# Reading a Nanobody Interface on a Ubiquitin-like Domain

What do you put against a histidine? The target is a ubiquitin-like domain from a bilaterian animal, and a histidine stands out on the strand at the centre of its binding site, with greasy neighbours around it and an arginine further along. The binder is a nanobody, which reaches its target mostly through three loops, CDR1 to CDR3.

The structures and the outcomes here are all calculated; nothing has been measured at the bench.

Target sequence: QINLKLILVSGKTKEFLFYPSDCVGVITQHVYENWPSGWSDEVLPPRNILRLIYQGRFLHGNVTLGALHLHPGSTTVMHLVMREQLPEPNYQGLV

Starting nanobody: EVQLVESGGGVVQPGGSLRLSCVASRIGVILEIIAWYRQTPGNQRDWLATINRGGIALYADSVKGRFTVSRDNAKNTVYLQMNSLRPEDTALYYCRDMIRGYWGQGTLVTVSS

Backbone model:
Amino acid sequence: QINLKLILVSGKTKEFLFYPSDCVGVITQHVYENWPSGWSDEVLPPRNILRLIYQGRFLHGNVTLGALHLHPGSTTVMHLVMREQLPEPNYQGLV
Amino acid sequence: EVQLVESGGGVVQPGGSLRLSCVASRIGVILEIIAWYRQTPGNQRDWLATINRGGIALYADSVKGRFTVSRDNAKNTVYLQMNSLRPEDTALYYCRDMIRGYWGQGTLVTVSS
Repeated sequence: QINLKLILVSGKTKEFLFYPSDCVGVITQHVYENWPSGWSDEVLPPRNILRLIYQGRFLHGNVTLGALHLHPGSTTVMHLVMREQLPEPNYQGLV
Repeated sequence: EVQLVESGGGVVQPGGSLRLSCVASRIGVILEIIAWYRQTPGNQRDWLATINRGGIALYADSVKGRFTVSRDNAKNTVYLQMNSLRPEDTALYYCRDMIRGYWGQGTLVTVSS
């Protein structure tokens, strides 16, 4: 399994375990449904609008952790943000 | 309308330092998560660093140890401190508001003798 450390805009963090076959959409849904108790003072919107930022780009929902070449046994850090729409693409290679 | 404004670029000798600033053009716009990029002619923009409102920063391997991103929440300003500059750091430097998707216009850094 791959260890993801998710960082909120507030600076709070939480680690989660996922498989390389898990896509970003499954990951954000899992986090939404299993909101950590330590984040109880964060405002969780009534609809799932969680997004992941990795290496300066938003990850699309169908991207798997395996496609990012993440390795089991190491911790990967990503920003977790709340946003209804993804912004315009940054670069073709980074979106 | 909201824009970001970078400043602090200039000409510096190799081994020198520069500090770039990123601010919002309108009062009241909180910079929640800001990323720095740079671009050389004919190339894509390279991600350098990201910092969130809580002060947690992530860096690209290419600049780790030489560049530091920081923020001053009282001034609503994000900084990029660039040390030990090399000629290959010559580029147009941009900040981006990752929540809103806005880019700045860029500030030019030239590292040459």

Residues are numbered sequentially along each chain. The histidine is the target's H79, and the arginine is its R83. In the starting model, the binder's I33 (CDR1), T50 and N52 (both CDR2) all lie against H79. CDR2 also runs along the target's I7 to G11 stretch, while CDR3 reaches toward V81 and R83. The starting nanobody is the first running best, and every candidate is compared with the running best of its moment.

## 1. N52T in CDR2

N52 bonds through its side chain to the backbone of the target's L8 and rests on H79. What happens with N52->T, a smaller polar residue?

Computed binding stays about level, and N52 is kept. T52 loses the hydrogen bond and the H79 contact, but now touches the target's V9. Perhaps the new contact offsets the lost ones.

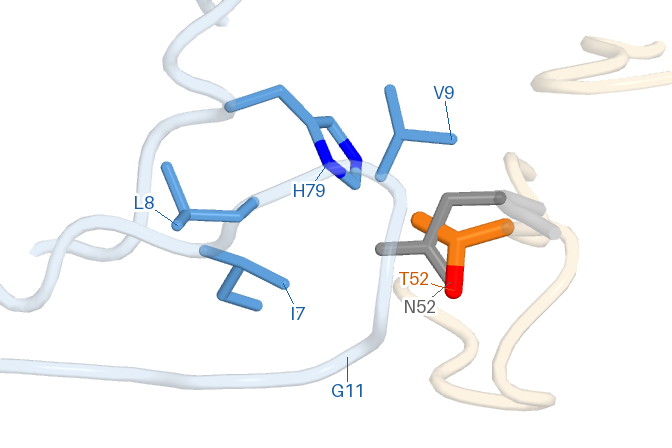
N52T, with the old side chain in gray, the new one in orange and the target's I7, L8, V9, G11 and H79 in blue. Throughout, dashed lines are the polar contacts of just the one model drawn; only those that persist from model to model count as bonds in the text.

## 2. I99M in CDR3

I99 lies against the target's V81, and its backbone bonds to R83. What does the mutation I99->M do?

Computed binding goes up, and M99 joins the running best. The contact with V81 remains, though the backbone bond to R83 is gone. The side chain is still nonpolar, which suits a valine, but the contacts alone don't explain the gain.

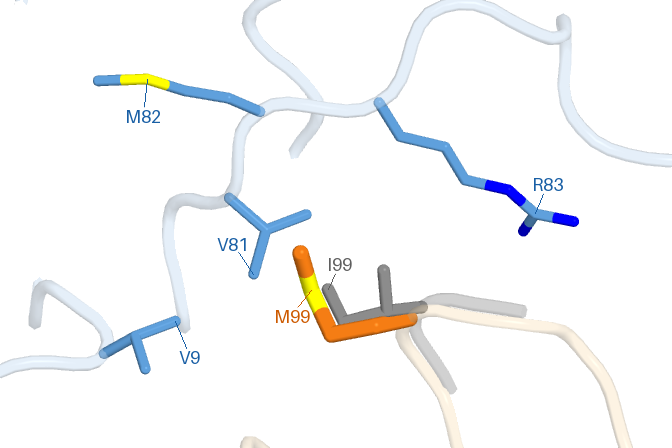
I99M beside the target's V9, V81, M82 and R83.

## 3. T50R in CDR2

T50 is a small residue resting on H79. What if it becomes long and positively charged, T50->R?

Computed binding goes down by a wide margin, so T50 stays. The model finds no reliable placement for R50, and the old H79 contact can't be counted on. A likely reason is that a bulky, charged side chain fits poorly in a space that held a threonine.

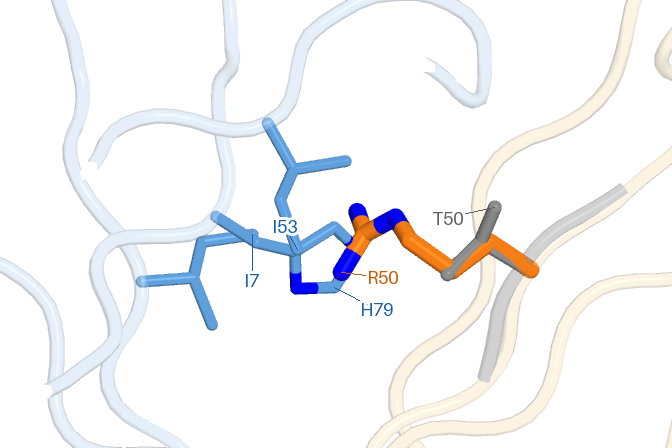
T50R laid onto the earlier design's pose, with the target's I7, I53 and H79.

## 4. I33T in CDR1

I33 also rests on H79, from the CDR1 side. How does the site take I33->T, which is smaller and more polar?

It takes it badly: computed binding falls a long way, and I33 is retained. T33 has no dependable position in the model, where I33 had packed against the histidine. The loss of nonpolar surface probably matters here.

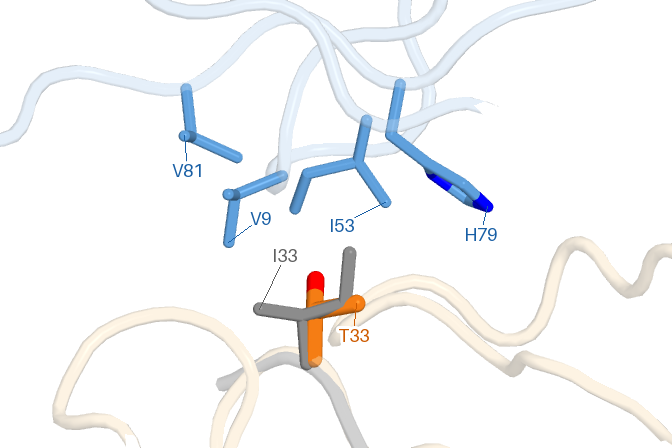
I33T laid onto the earlier design's pose, with the target's V9, I53, H79 and V81.

## 5. I56D in CDR2

I56 touches the target's I7, a greasy strand residue. What follows from I56->D, which puts a negative charge there?

Computed binding hardly moves, and the running best keeps I56. D56 still touches I7. An acid beside an isoleucine is not an obvious match, and the contacts don't show why it is tolerated.

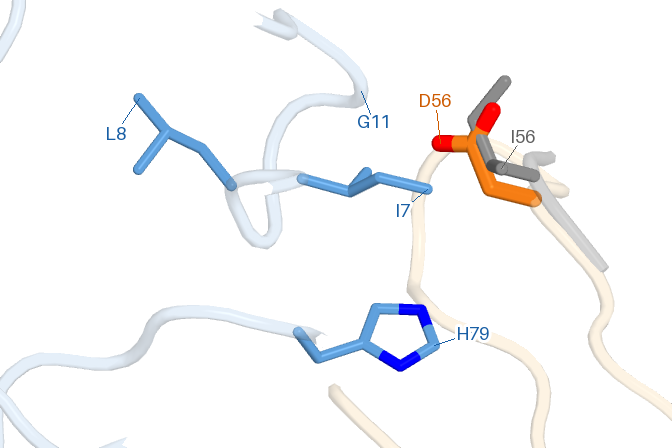
I56D near the target's I7, L8, G11 and H79.

## 6. M99L, R100K and G101E in CDR3

Three mutations now arrive together. M99 packs on V81, R100 only grazes R83, and G101 has no lasting contact with the target. What do M99->L, R100->K and G101->E do as a set?

Computed binding goes up, and all three are carried forward. E101 now packs on the target's R83 and P87 and forms a salt bridge with R83, a natural pairing of opposite charges. L99 makes only light contact around V81, K100 makes no lasting one, and the backbone of M98 gains a hydrogen bond to R83. The salt bridge is a plausible contributor, but this candidate can't divide the credit.

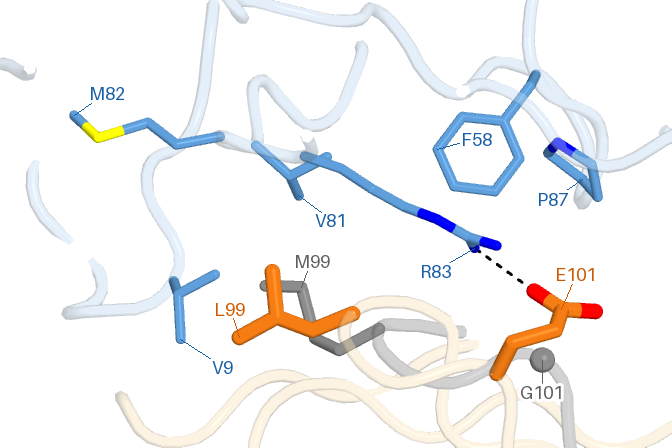
M99L and G101E, with the target's V9, F58, V81, M82, R83 and P87.

## 7. L58D in CDR2

L58 packs on the target's V77 and H79. Would an acid do as well there, L58->D?

Computed binding goes down, and L58 stays. D58 gains a hydrogen bond to H79 and still touches V77, but the binder's R45 loses its contact with the target's L94. The new bond seems not to repay the loss of a greasy side chain beside V77.

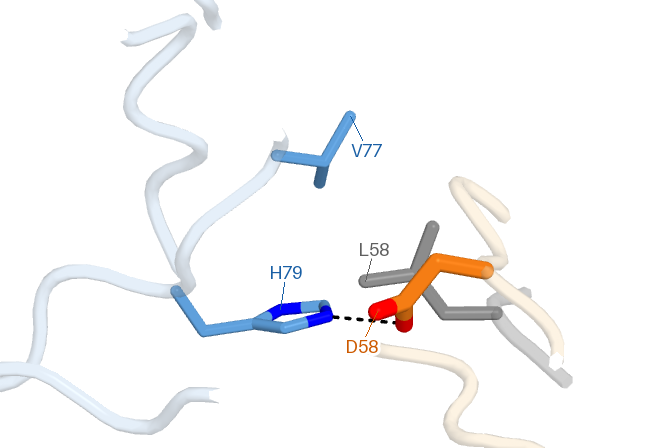
L58D beside the target's V77 and H79.

## 8. L58E in CDR2

What if the acid at this position is one carbon longer, L58->E?

The fall in computed binding is large, and leucine remains. E58 bonds to the backbone of the target's Q55 and gives up its packing on V77 and H79. Contacts from R45 to L94 and from the backbone of R53 to V9 vanish too. Again, a charged group appears to be a poor stand-in for nonpolar packing.

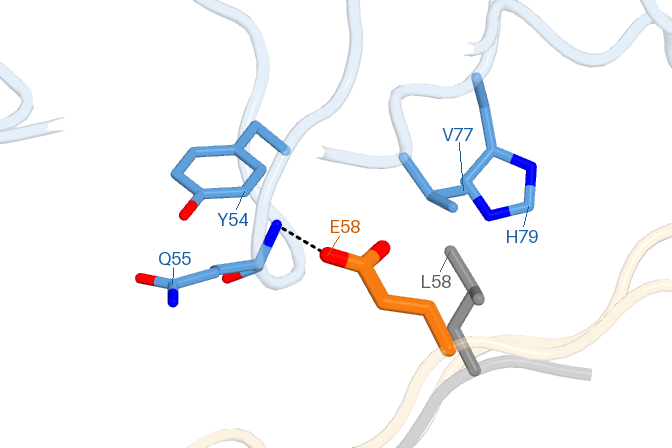
L58E, with the target's Y54, Q55, V77 and H79.

## 9. G54L in CDR2

G54 has no side chain, and its backbone pairs with the backbone of the target's V9. What does a sizeable greasy side chain do here, G54->L?

Computed binding drops sharply, and the glycine is kept. L54 packs on S10 and G11, but the backbone bond to V9 is lost. So are the neighbouring R53 bond to V9 and both N52 contacts, with L8 and V9. The added bulk may push this stretch of CDR2 off the target's strand.

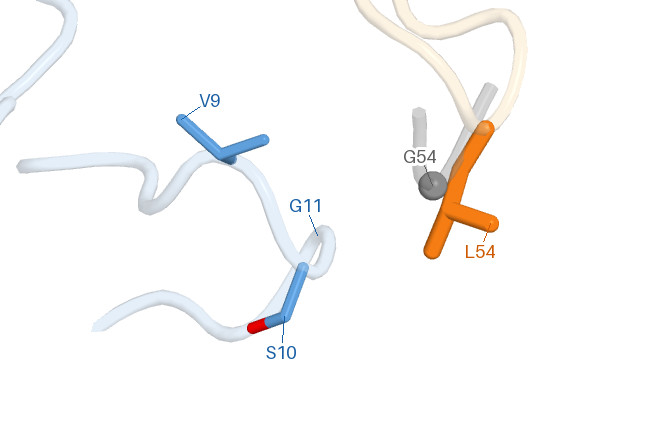
G54L against the target's V9, S10 and G11.

## 10. L58H in CDR2

Back at position 58, how does L58->H fare, with a ring that is partly polar?

Far worse by computed binding, so L58 holds its place. H58 keeps the packing on V77 and H79 and even adds a hydrogen bond to H79, while R45 loses L94. The extra polarity may be unwelcome in a greasy spot, though the contacts at this position look good on paper.

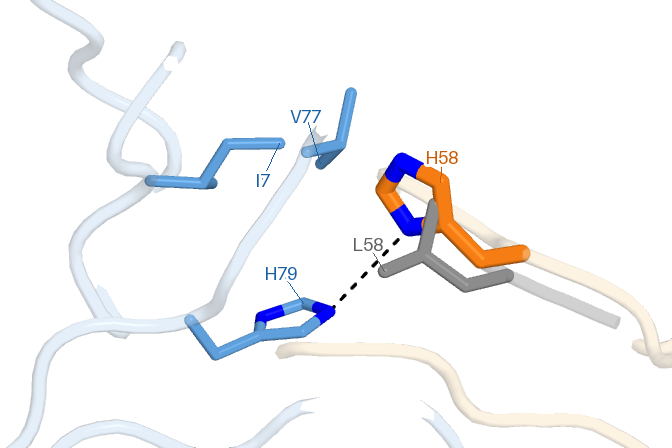
L58H, with the target's I7, V77 and H79.

## 11. E101K in CDR3

E101 came in as one of three mutations. What happens when its charge alone is reversed, E101->K?

Computed binding goes down heavily, and E101 stays. The salt bridge with R83 and the packing on R83 and P87 give way to a lysine with no settled position. Two positive charges facing each other should repel, which fits the drop. This single change shows that the residue at 101 matters in its own right.

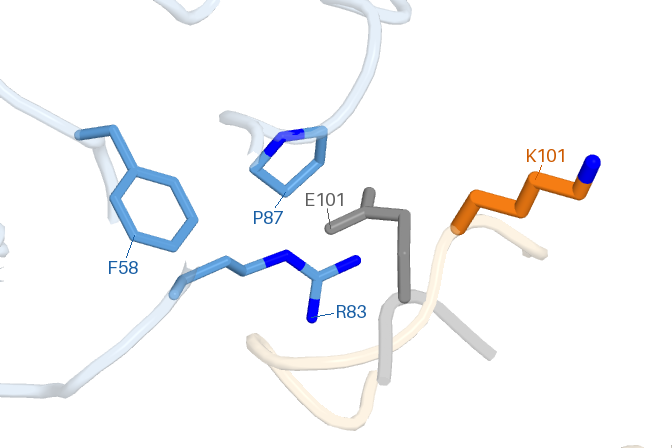
E101K facing the target's F58, R83 and P87.

## 12. L58Y in CDR2

Tyrosine is common in antibody loops. What does L58->Y bring?

A large loss in computed binding; leucine is retained. Yet Y58 packs on V77 and H79 and bonds to H79, I33 gains V9, and the backbone of L99 gains a bond to R83. Only R45's contact with L94 disappears. The contacts don't explain this result, and they warn against judging a mutation by counting them.

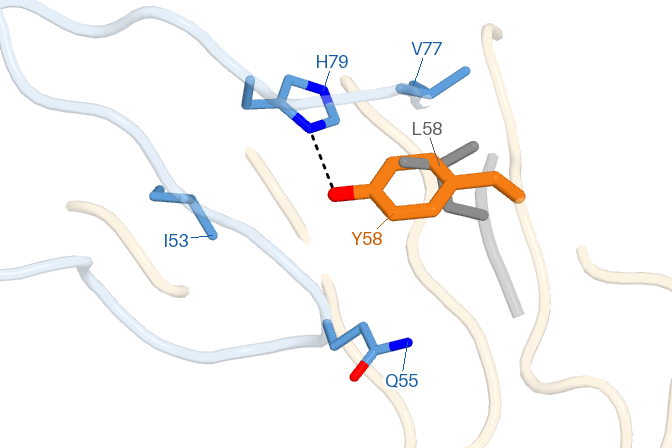
L58Y among the target's I53, Q55, V77 and H79.

## 13. N52K in CDR2

In the running best, N52 bonds to the backbone of L8 and packs on V9 and H79. How does it compare with a long, positive side chain, N52->K?

Computed binding goes far down, and N52 remains. K52 has no trustworthy placement, so none of the old contacts is secure. Since the small T52 came out about level, the length or charge of lysine is the likelier problem.

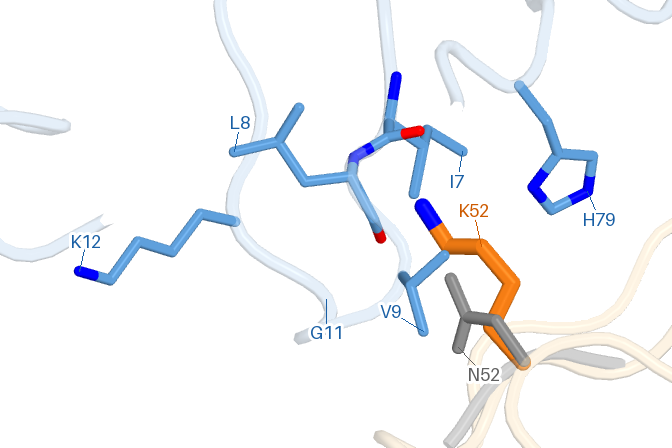
N52K laid onto the earlier design's pose, with the target's I7, L8, V9, G11, K12 and H79.

## 14. I56L in CDR2

I56->L moves a single methyl group. Does the target's I7 and G11 surface register it?

Yes: computed binding goes down, and I56 is kept. L56 touches the same two residues as before, so the contacts give no reason for the loss.

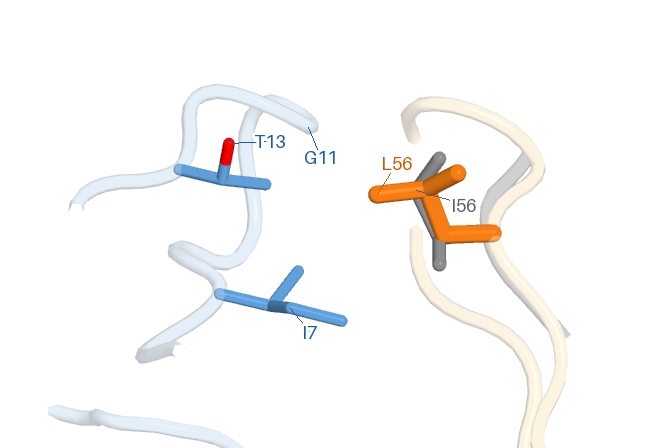
I56L over the target's I7, G11 and T13.

## 15. I33T, L58P and E101K together

This candidate joins I33->T, L58->P and E101->K, one mutation in each CDR. What does the combination do?

Computed binding falls steeply, and the running best is unchanged. None of the three new residues is placed with confidence, so the packing on H79 and V77 and the salt bridge with R83 all lose their support. I33T and E101K each did great harm alone, so the share due to proline can't be told.

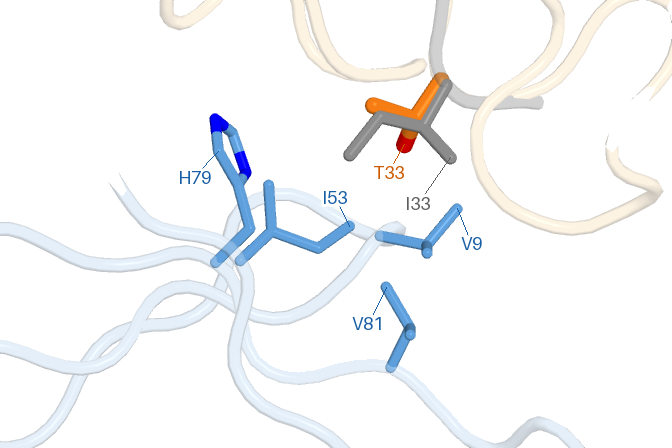
I33T laid onto the earlier design's pose, with the target's V9, I53, H79 and V81.

## 16. T50D in CDR2

T50 still rests on H79. What does a short acid do in its place, T50->D?

Computed binding goes up, and D50 enters the running best. It keeps the packing on H79 and adds a hydrogen bond to it. I33 also reaches V9, while E101 lets go of P87. A compact acid probably suits a histidine, which is polar and can carry positive charge.

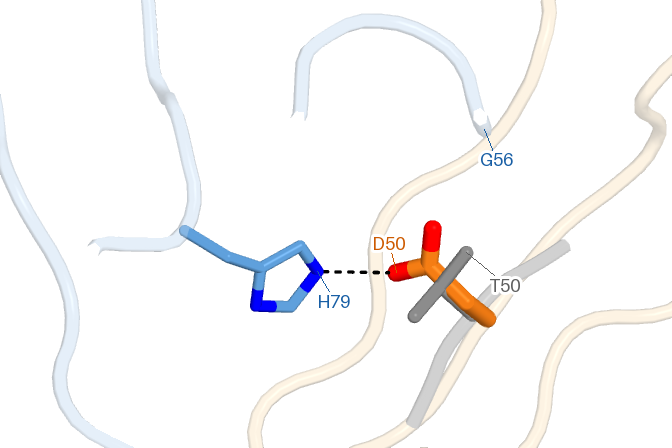
T50D beside the target's G56 and H79.

## 17. D50Y, R53Y and L99Y together

Three tyrosines come in at once: D50->Y and R53->Y in CDR2, L99->Y in CDR3. How does the interface respond?

Computed binding goes down by a large step, and D50, R53 and L99 all stay. The new residues keep most of the local contacts, and Y99 even adds V9. But the whole pose shifts, and N52 loses V9, L58 loses H79 and M98 loses F58. Three bulky rings may be too much to seat at once, though no single one can be blamed.

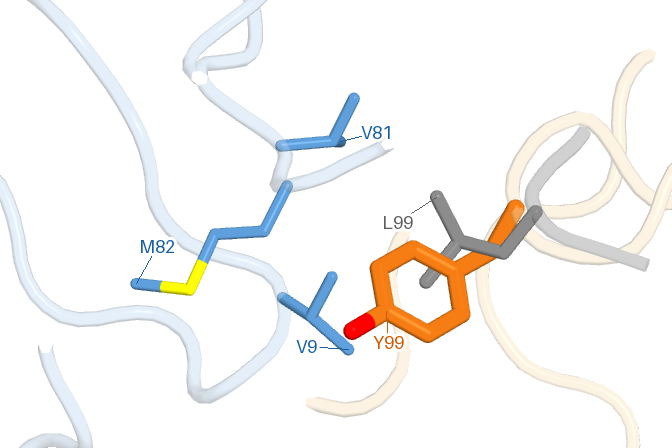
L99Y, with the target's V9, V81 and M82.

## The design that remains

The overall best is the candidate that brought in D50. It differs from the start by T50D, I99L, R100K and G101E, and its computed binding is far above the starting design's.

Final nanobody: EVQLVESGGGVVQPGGSLRLSCVASRIGVILEIIAWYRQTPGNQRDWLADINRGGIALYADSVKGRFTVSRDNAKNTVYLQMNSLRPEDTALYYCRDMLKEYWGQGTLVTVSS

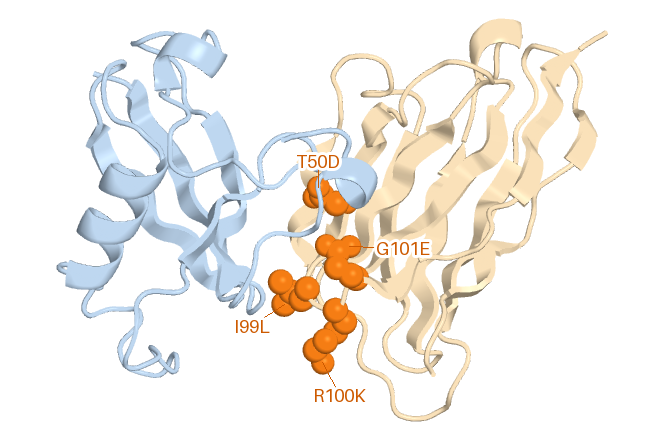
The whole final complex, with the target in pale blue, the binder in pale orange and the side chains that differ from the start as orange spheres.

## What this target wants from a binder

Around the target's H79, the predictions favor a compact acid at 50 and a nonpolar isoleucine at 33. They disfavor arginine at 50 and threonine at 33. At 58, beside V77 and H79, they favor leucine over every replacement tried, even those that gained a hydrogen bond; proline was seen only in company.

Along the I7 to G11 stretch, they favor glycine at 54, where the backbone meets V9, and a small polar residue at 52, not lysine. Position 56 is less clear: isoleucine beats leucine, yet aspartate does about as well.

Toward R83, they favor a negative charge at 101 and strongly disfavor a positive one. At 99, beside V81, a nonpolar side chain looks suitable. Methionine helped alone, but leucine rose and tyrosine fell only in company, so their own effects stay open.

The broader lesson is to match charge at R83, keep the greasy contacts greasy, and leave room where the backbones meet.